Scientist: The target is an RNA polymerase sigma-70 domain-containing protein from Gammaproteobacteria.

Target sequence: MLQDDDIAQSIDQWLSELTEKQPEVVIRRFGLRGHESSTLEDVGLEIGLTRERVRQIQVEGLKRLREILEKNGLSSESLFQ

Starting minibinder: SEIMEFVNEARSMMRANRGNRREMRRELREVIRKYGHSKYKDAMRLLGYVMLSIYEGPEEVDEEEEQ

The two are predicted to dock like this:
């Protein structure tokens, strides 16, 4: 039985598996952890990177998260198909 | 479960808007807002944006159109 509390706790672990600036970008872009969602430009201003570099980091972070979700049984079969 | 209700709703909207990336993104933001009072909103946002990246493909996820 899937429990929402277990999934919610796993989010923190999954974010911790991101490296370098990926967690900061993901958290700020998507409005996690009490943040408001920020544009690519605003995130770049906050962490000292260009909008384009932030965009690239977001793409890499999402790809990484997809892989992590698959390892933890939340694959495209259960969530995305 | 509330998270799975969100996931099912988001998936349905993305399937309905296949081929229209701007509409998918707009609809996803609307579903996220519908569940904005949930204590699971962070999980929902994360799963929703990962799902969007799968439907749009990595090359086009980051194009923002603000009007």
């Amino acid at each position: 039985m899937l429990q929402d509390d277990d999934i919610a706790q796993s989010i923190d672990q999954w974010l911790s598996e991101l490296t370098e600036k990926q967690p900061e970008v993901v958290i700020r872009r998507f409005g996690l952890r009490g943040h408001e969602s920020s544009t690519l430009e605003d995130v770049g201003l906050e962490i000292g990177l260009t909008r384009e570099r932030v965009r690239q980091i977001q793409v890499e972070g999402l790809k990484r998260l997809r892989e992590i979700l698959e390892k933890n049984g939340l694959s495209s079969e259960s969530l995305f198909q | 479960s509330e998270i799975m209700e969100f996931v099912n709703e988001a998936r349905s909207m993305m399937r309905a808007n296949r081929g229209n990336r701007r509409e998918m993104r707009r609809e996803l933001r609307e579903v996220i807002r519908k569940y904005g009072h949930s204590k699971y909103k962070d999980a929902m946002r994360l799963l929703g944006y990962v799902m969007l990246s799968i439907y749009e493909g990595p090359e086009e996820v980051d194009e923002e159109e603000e009007q």

All structures and binding changes here are computed predictions, not measurements.

The first round is Y49D in the binder. What does the tyrosine touch, and how does the swap fare?

Colleague: Y49, on helix 3, rests against target F30. Predicted affinity is lower with aspartate, so the starting design remains the baseline. D49 still reaches F30, but binder R45 loses its contact with target L32. A small, charged side chain is probably a poor partner for an aromatic ring.

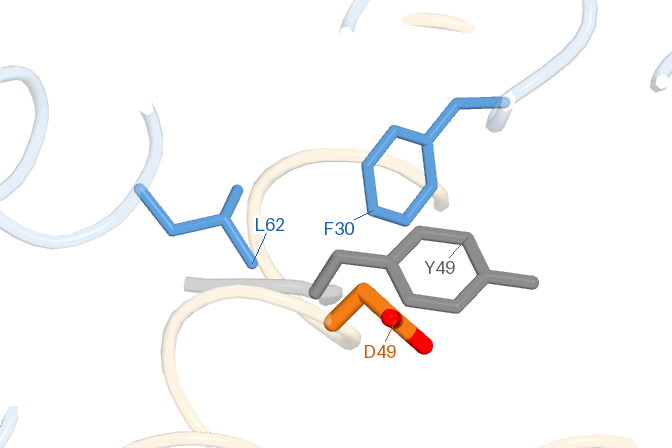
Binder swap Y49D, with the old side chain in gray, the new one in orange, and target F30 and L62 in blue. The close-ups each come from a single predicted structure, whose polar contacts are dashed; the text counts only contacts that most of the models share.

Scientist: What about L46I, on the same helix?

Colleague: L46 lies against target I11 and L65. Predicted affinity is essentially unchanged, and leucine stays. Isoleucine keeps I11 and trades L65 for target L32, so one hydrophobic contact may make up for the other.

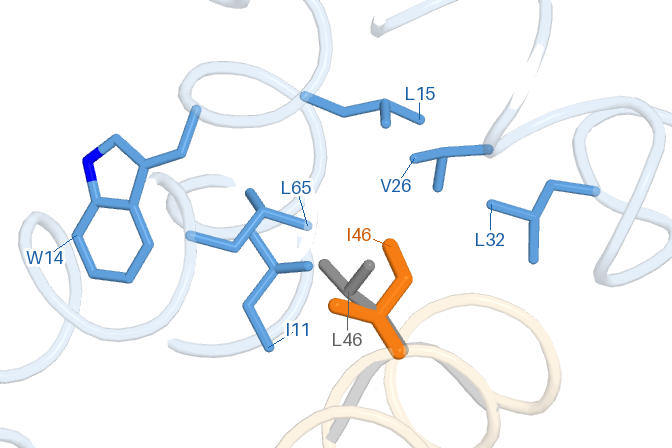
Binder swap L46I among target I11, W14, L15, V26, L32 and L65.

Scientist: How does D42E do?

Colleague: D42, also on helix 3, touches target L32 and hydrogen bonds to the backbone of R33. The swap is disfavored by the calculation and is dropped. Glutamate makes both of those contacts, although binder M4 loses touch with target L79. The extra methylene might shift how the binder sits, but the local contacts don't explain the result.

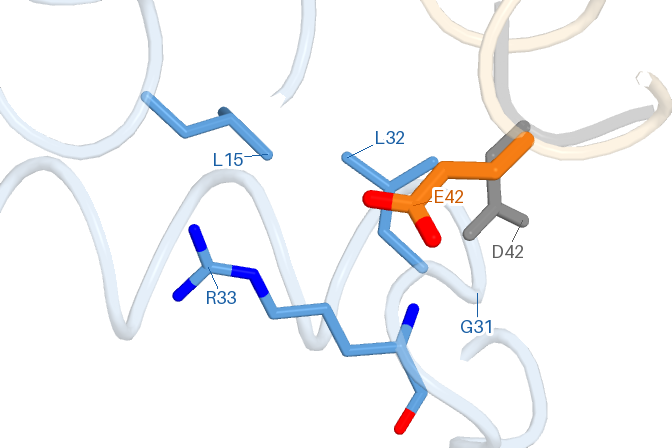
Binder swap D42E beside target G31, L32 and R33.

Scientist: And D62A, in the binder's C-terminal loop?

Colleague: D62 leans on target R55 and forms a salt bridge with it. The calculation is indifferent to the swap, so the baseline stands. A62 touches target Q58 and hydrogen bonds through its backbone to R29, while binder P58 and E59 pick up target L62 and V59, respectively. The loop seems to rearrange enough to offset the missing charge pair.

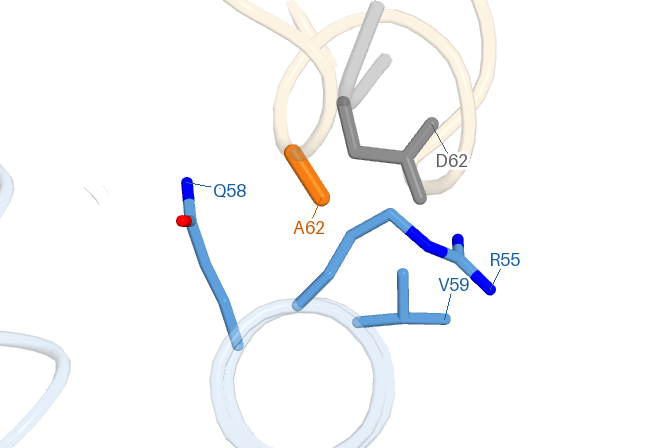
Binder swap D62A with target R55, Q58 and V59.

Scientist: Back on helix 3, what happens with Y49I?

Colleague: This replaces the tyrosine lying against target F30. It is predicted to diminish binding, so Y49 stays. Isoleucine contacts target F30 and L62, but binder R45 loses its hydrogen bond to the F30 backbone. Hydrophobicity alone appears insufficient here. Aspartate and isoleucine both lack the tyrosine's long, flat ring, which may suit F30 and help position R45.

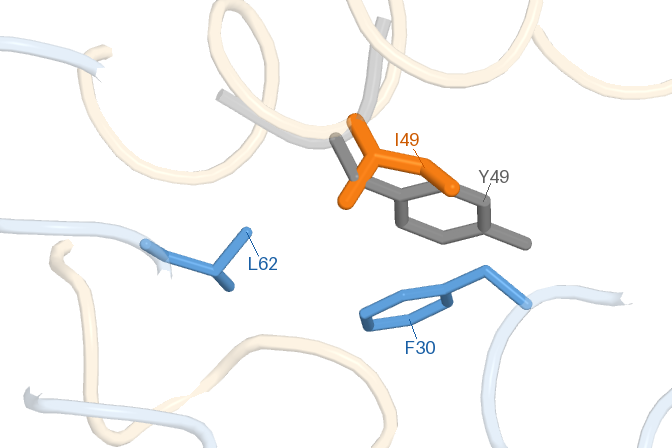
Binder swap Y49I next to target F30 and L62.

Scientist: What does R11K do on helix 1?

Colleague: R11 hydrogen bonds to the backbone of target L79 and lies along F80 and Q81. Predicted binding holds level, and arginine is retained. Lysine touches all three residues without the hydrogen bond, suggesting that a long side chain against the target's C-terminus is enough.

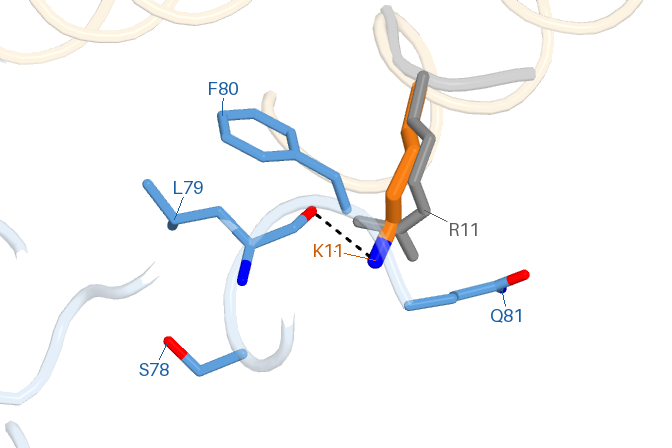
Binder swap R11K near target S78, L79, F80 and Q81.

Scientist: How about E64A?

Colleague: E64, in the C-terminal loop, only grazes target R51. Predicted affinity is about the same, so the swap isn't adopted. Alanine has no lasting contact with the target, and there was probably little to lose.

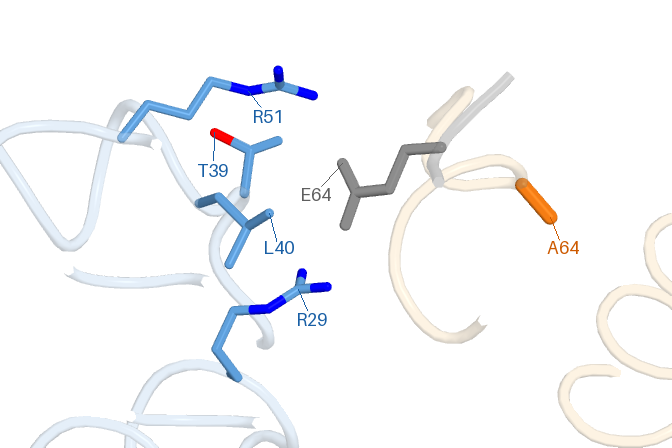
Binder swap E64A with target R29, T39, L40 and R51.

Scientist: This round is R45V. What is the arginine doing beforehand?

Colleague: From helix 3, it hydrogen bonds to target S37 and the F30 backbone, and presses against L32. The swap is neutral in the calculation, leaving the baseline as it is. Valine sits against target F30 and L32, and binder K39 gains a salt bridge with target D5. Those contacts may compensate for the lost hydrogen bonds.

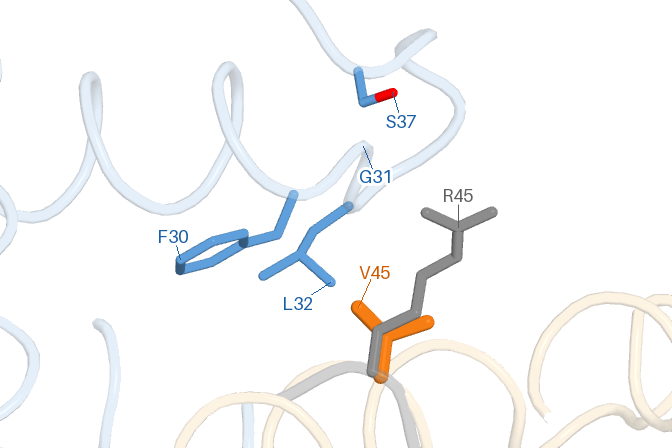
Binder swap R45V beside target F30, G31, L32 and S37.

Scientist: What comes of D62E?

Colleague: The aspartate is the loop residue paired with target R55. Predicted affinity hardly moves, and D62 stays. Glutamate preserves both the side-chain contact and the salt bridge. Since alanine is tolerated too, this position seems undemanding.

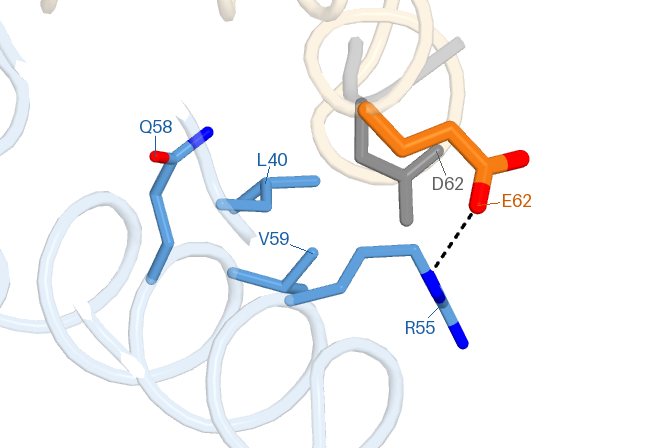
Binder swap D62E with target L40, R55, Q58 and V59.

Scientist: And Y55A, at the end of helix 3?

Colleague: Y55 hydrogen bonds to the backbone of target F80. The calculation shows no real preference, so tyrosine remains. Alanine makes no consistent target contact, and binder R15 also loses its hydrogen bond to the target Q81 backbone. These bonds at the target's very end apparently add little, perhaps because water can replace them.

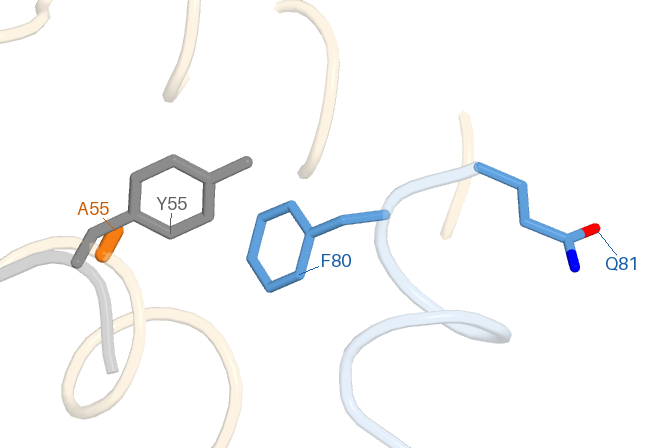
Binder swap Y55A near target F80 and Q81.

Scientist: What does V61I change?

Colleague: V61, in the C-terminal loop, brushes target Q58 and L62. Predicted binding is much as before, and the baseline holds. Isoleucine skims target R29, while binder E63 gains a salt bridge with R29, a contact with T39 and a hydrogen bond to the L40 backbone. Binder M4 loses target L79. Either these changes cancel, or contacts from a presumably mobile tail count for little.

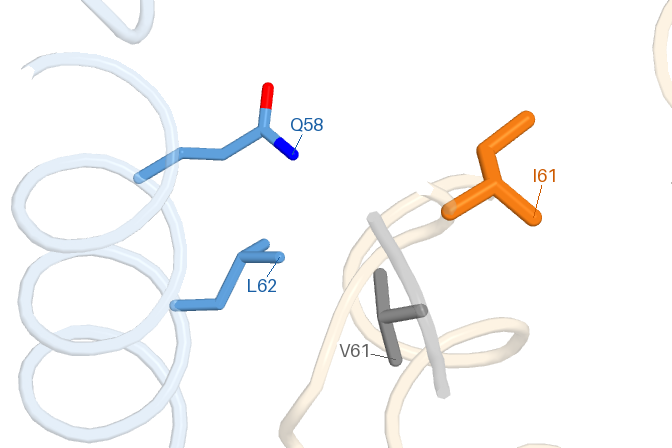
Binder swap V61I beside target Q58 and L62.

Scientist: How does R45T fare?

Colleague: It removes the arginine that engages target F30, L32 and S37. Predicted affinity stays level, so R45 is kept. Threonine nestles against F30 and L32 as valine does, while binder V50 loses target L65. Both swaps suggest that covering this patch can substitute for the arginine's hydrogen bonds.

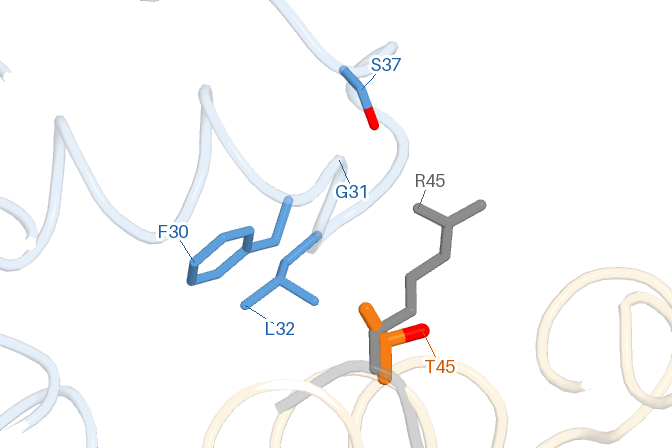
Binder swap R45T with target F30, G31, L32 and S37.

Scientist: What about V7M, on helix 1?

Colleague: V7 touches target L79. The swap is predicted to boost binding, and it enters the baseline. Methionine reaches both target L79 and F80, and binder V61 settles against target Q58. The longer, flexible side chain probably fits this hydrophobic patch more fully than valine can.

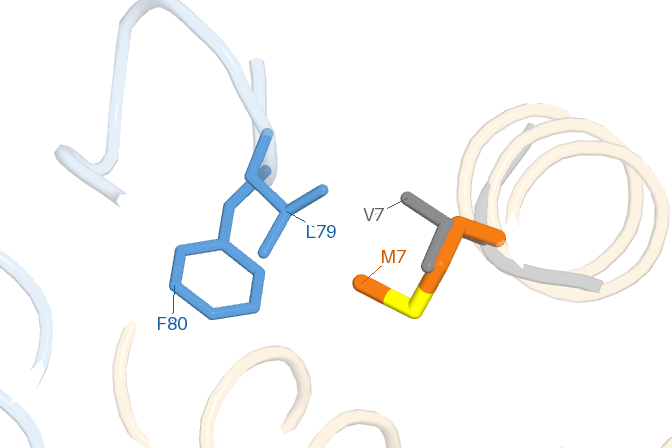
Binder swap V7M next to target L79 and F80.

Scientist: With M7 in place, what does E65D do?

Colleague: E65 sits in the C-terminal loop with no persistent target partner. Predicted affinity is similar to the new baseline's, so the swap is left out. Aspartate finds no partner either, as might be expected from shortening an unengaged side chain. Binder R15 loses its bond to the target Q81 backbone, again without evident cost.

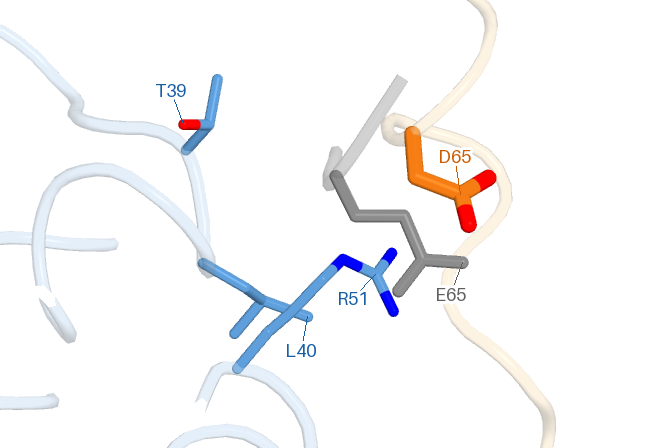
Binder swap E65D with target T39, L40 and R51.

Scientist: And its neighbor, E64N?

Colleague: In this baseline, E64 makes only glancing contact with target R29 and T39. The swap is favored by the calculation and is carried forward alongside V7M. Asparagine has no stable target contact, so the contacts don't explain the gain. Charge removal alone is a doubtful explanation, because E64A is neutral, albeit on the earlier baseline. Asparagine might alter the loop's preferred shape.

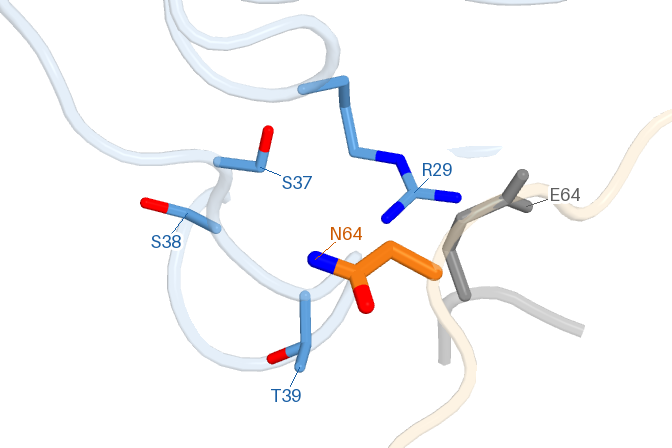
Binder swap E64N near target R29, S37, S38 and T39.

Scientist: What does Y49D do on the baseline carrying V7M+E64N?

Colleague: Y49 still rests on target F30. Predicted affinity is far lower, and the swap is rejected. D49 keeps touching F30, but binder A43 loses target I11, and binder R45 loses both its L32 contact and its hydrogen bond to S37. The tyrosine likely helps seat a whole stretch of helix 3.

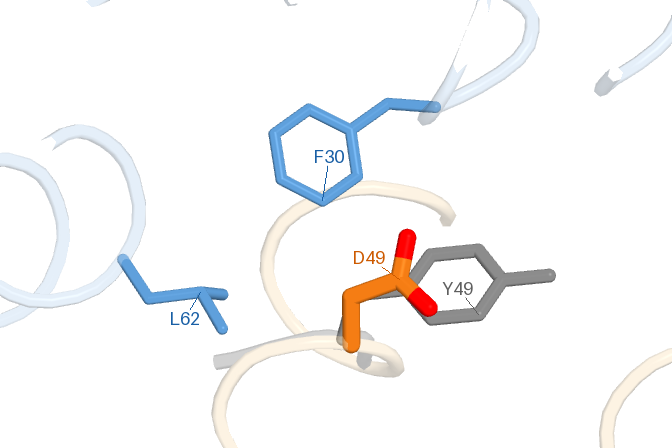
Binder swap Y49D beside target F30 and L62.

Scientist: Which design comes out best overall?

Colleague: The one with V7M+E64N. Its predicted affinity is far higher than the starting design's, and its interface is modelled with confidence.

Final sequence: SEIMEFMNEARSMMRANRGNRREMRRELREVIRKYGHSKYKDAMRLLGYVMLSIYEGPEEVDENEEQ

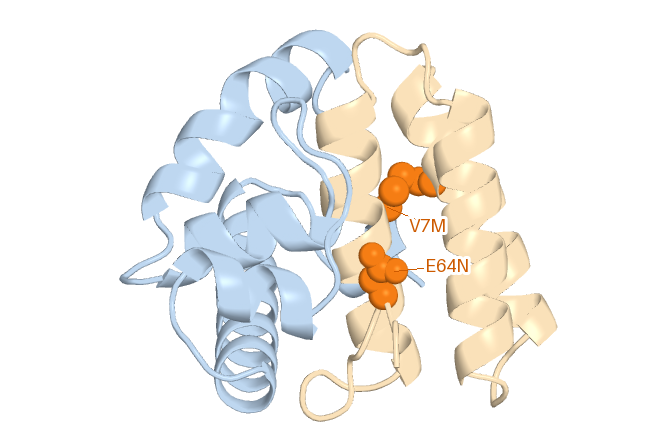
The whole final complex, with the target in pale blue, the binder in pale orange, and the V7M+E64N side chains as orange spheres.

Scientist: So what does this target want from a binder?

Colleague: The predictions favor a largely hydrophobic helix 3 face, with binder A43, L46, L47, Y49, V50, M51 and I54 covering target I11, F30, L65, R66, L69 and F80. Most of those positions are untested, but 49 prefers tyrosine against F30, and 46 accepts leucine or isoleucine. At 42, beside target L32 and R33, the shorter aspartate is preferred.

On helix 1, they favor methionine over valine at 7, against target L79, although its F80 contact doesn't persist in the final model. Position 11 takes arginine or lysine. The binder's first three residues, with K39 and Y40, meet the target helix around D4 and D5, though no swap probes them.

Position 45 tolerates valine or threonine, and 55 tolerates alanine. The C-terminal loop changes partners readily, with binder D62 ending up paired to target R29, and extra contacts there needn't raise predicted affinity. Asparagine is favored at 64 for reasons that remain unclear. The swaps to avoid, according to the predictions, are lengthening D42 to glutamate and replacing the Y49 ring with isoleucine or, above all, aspartate.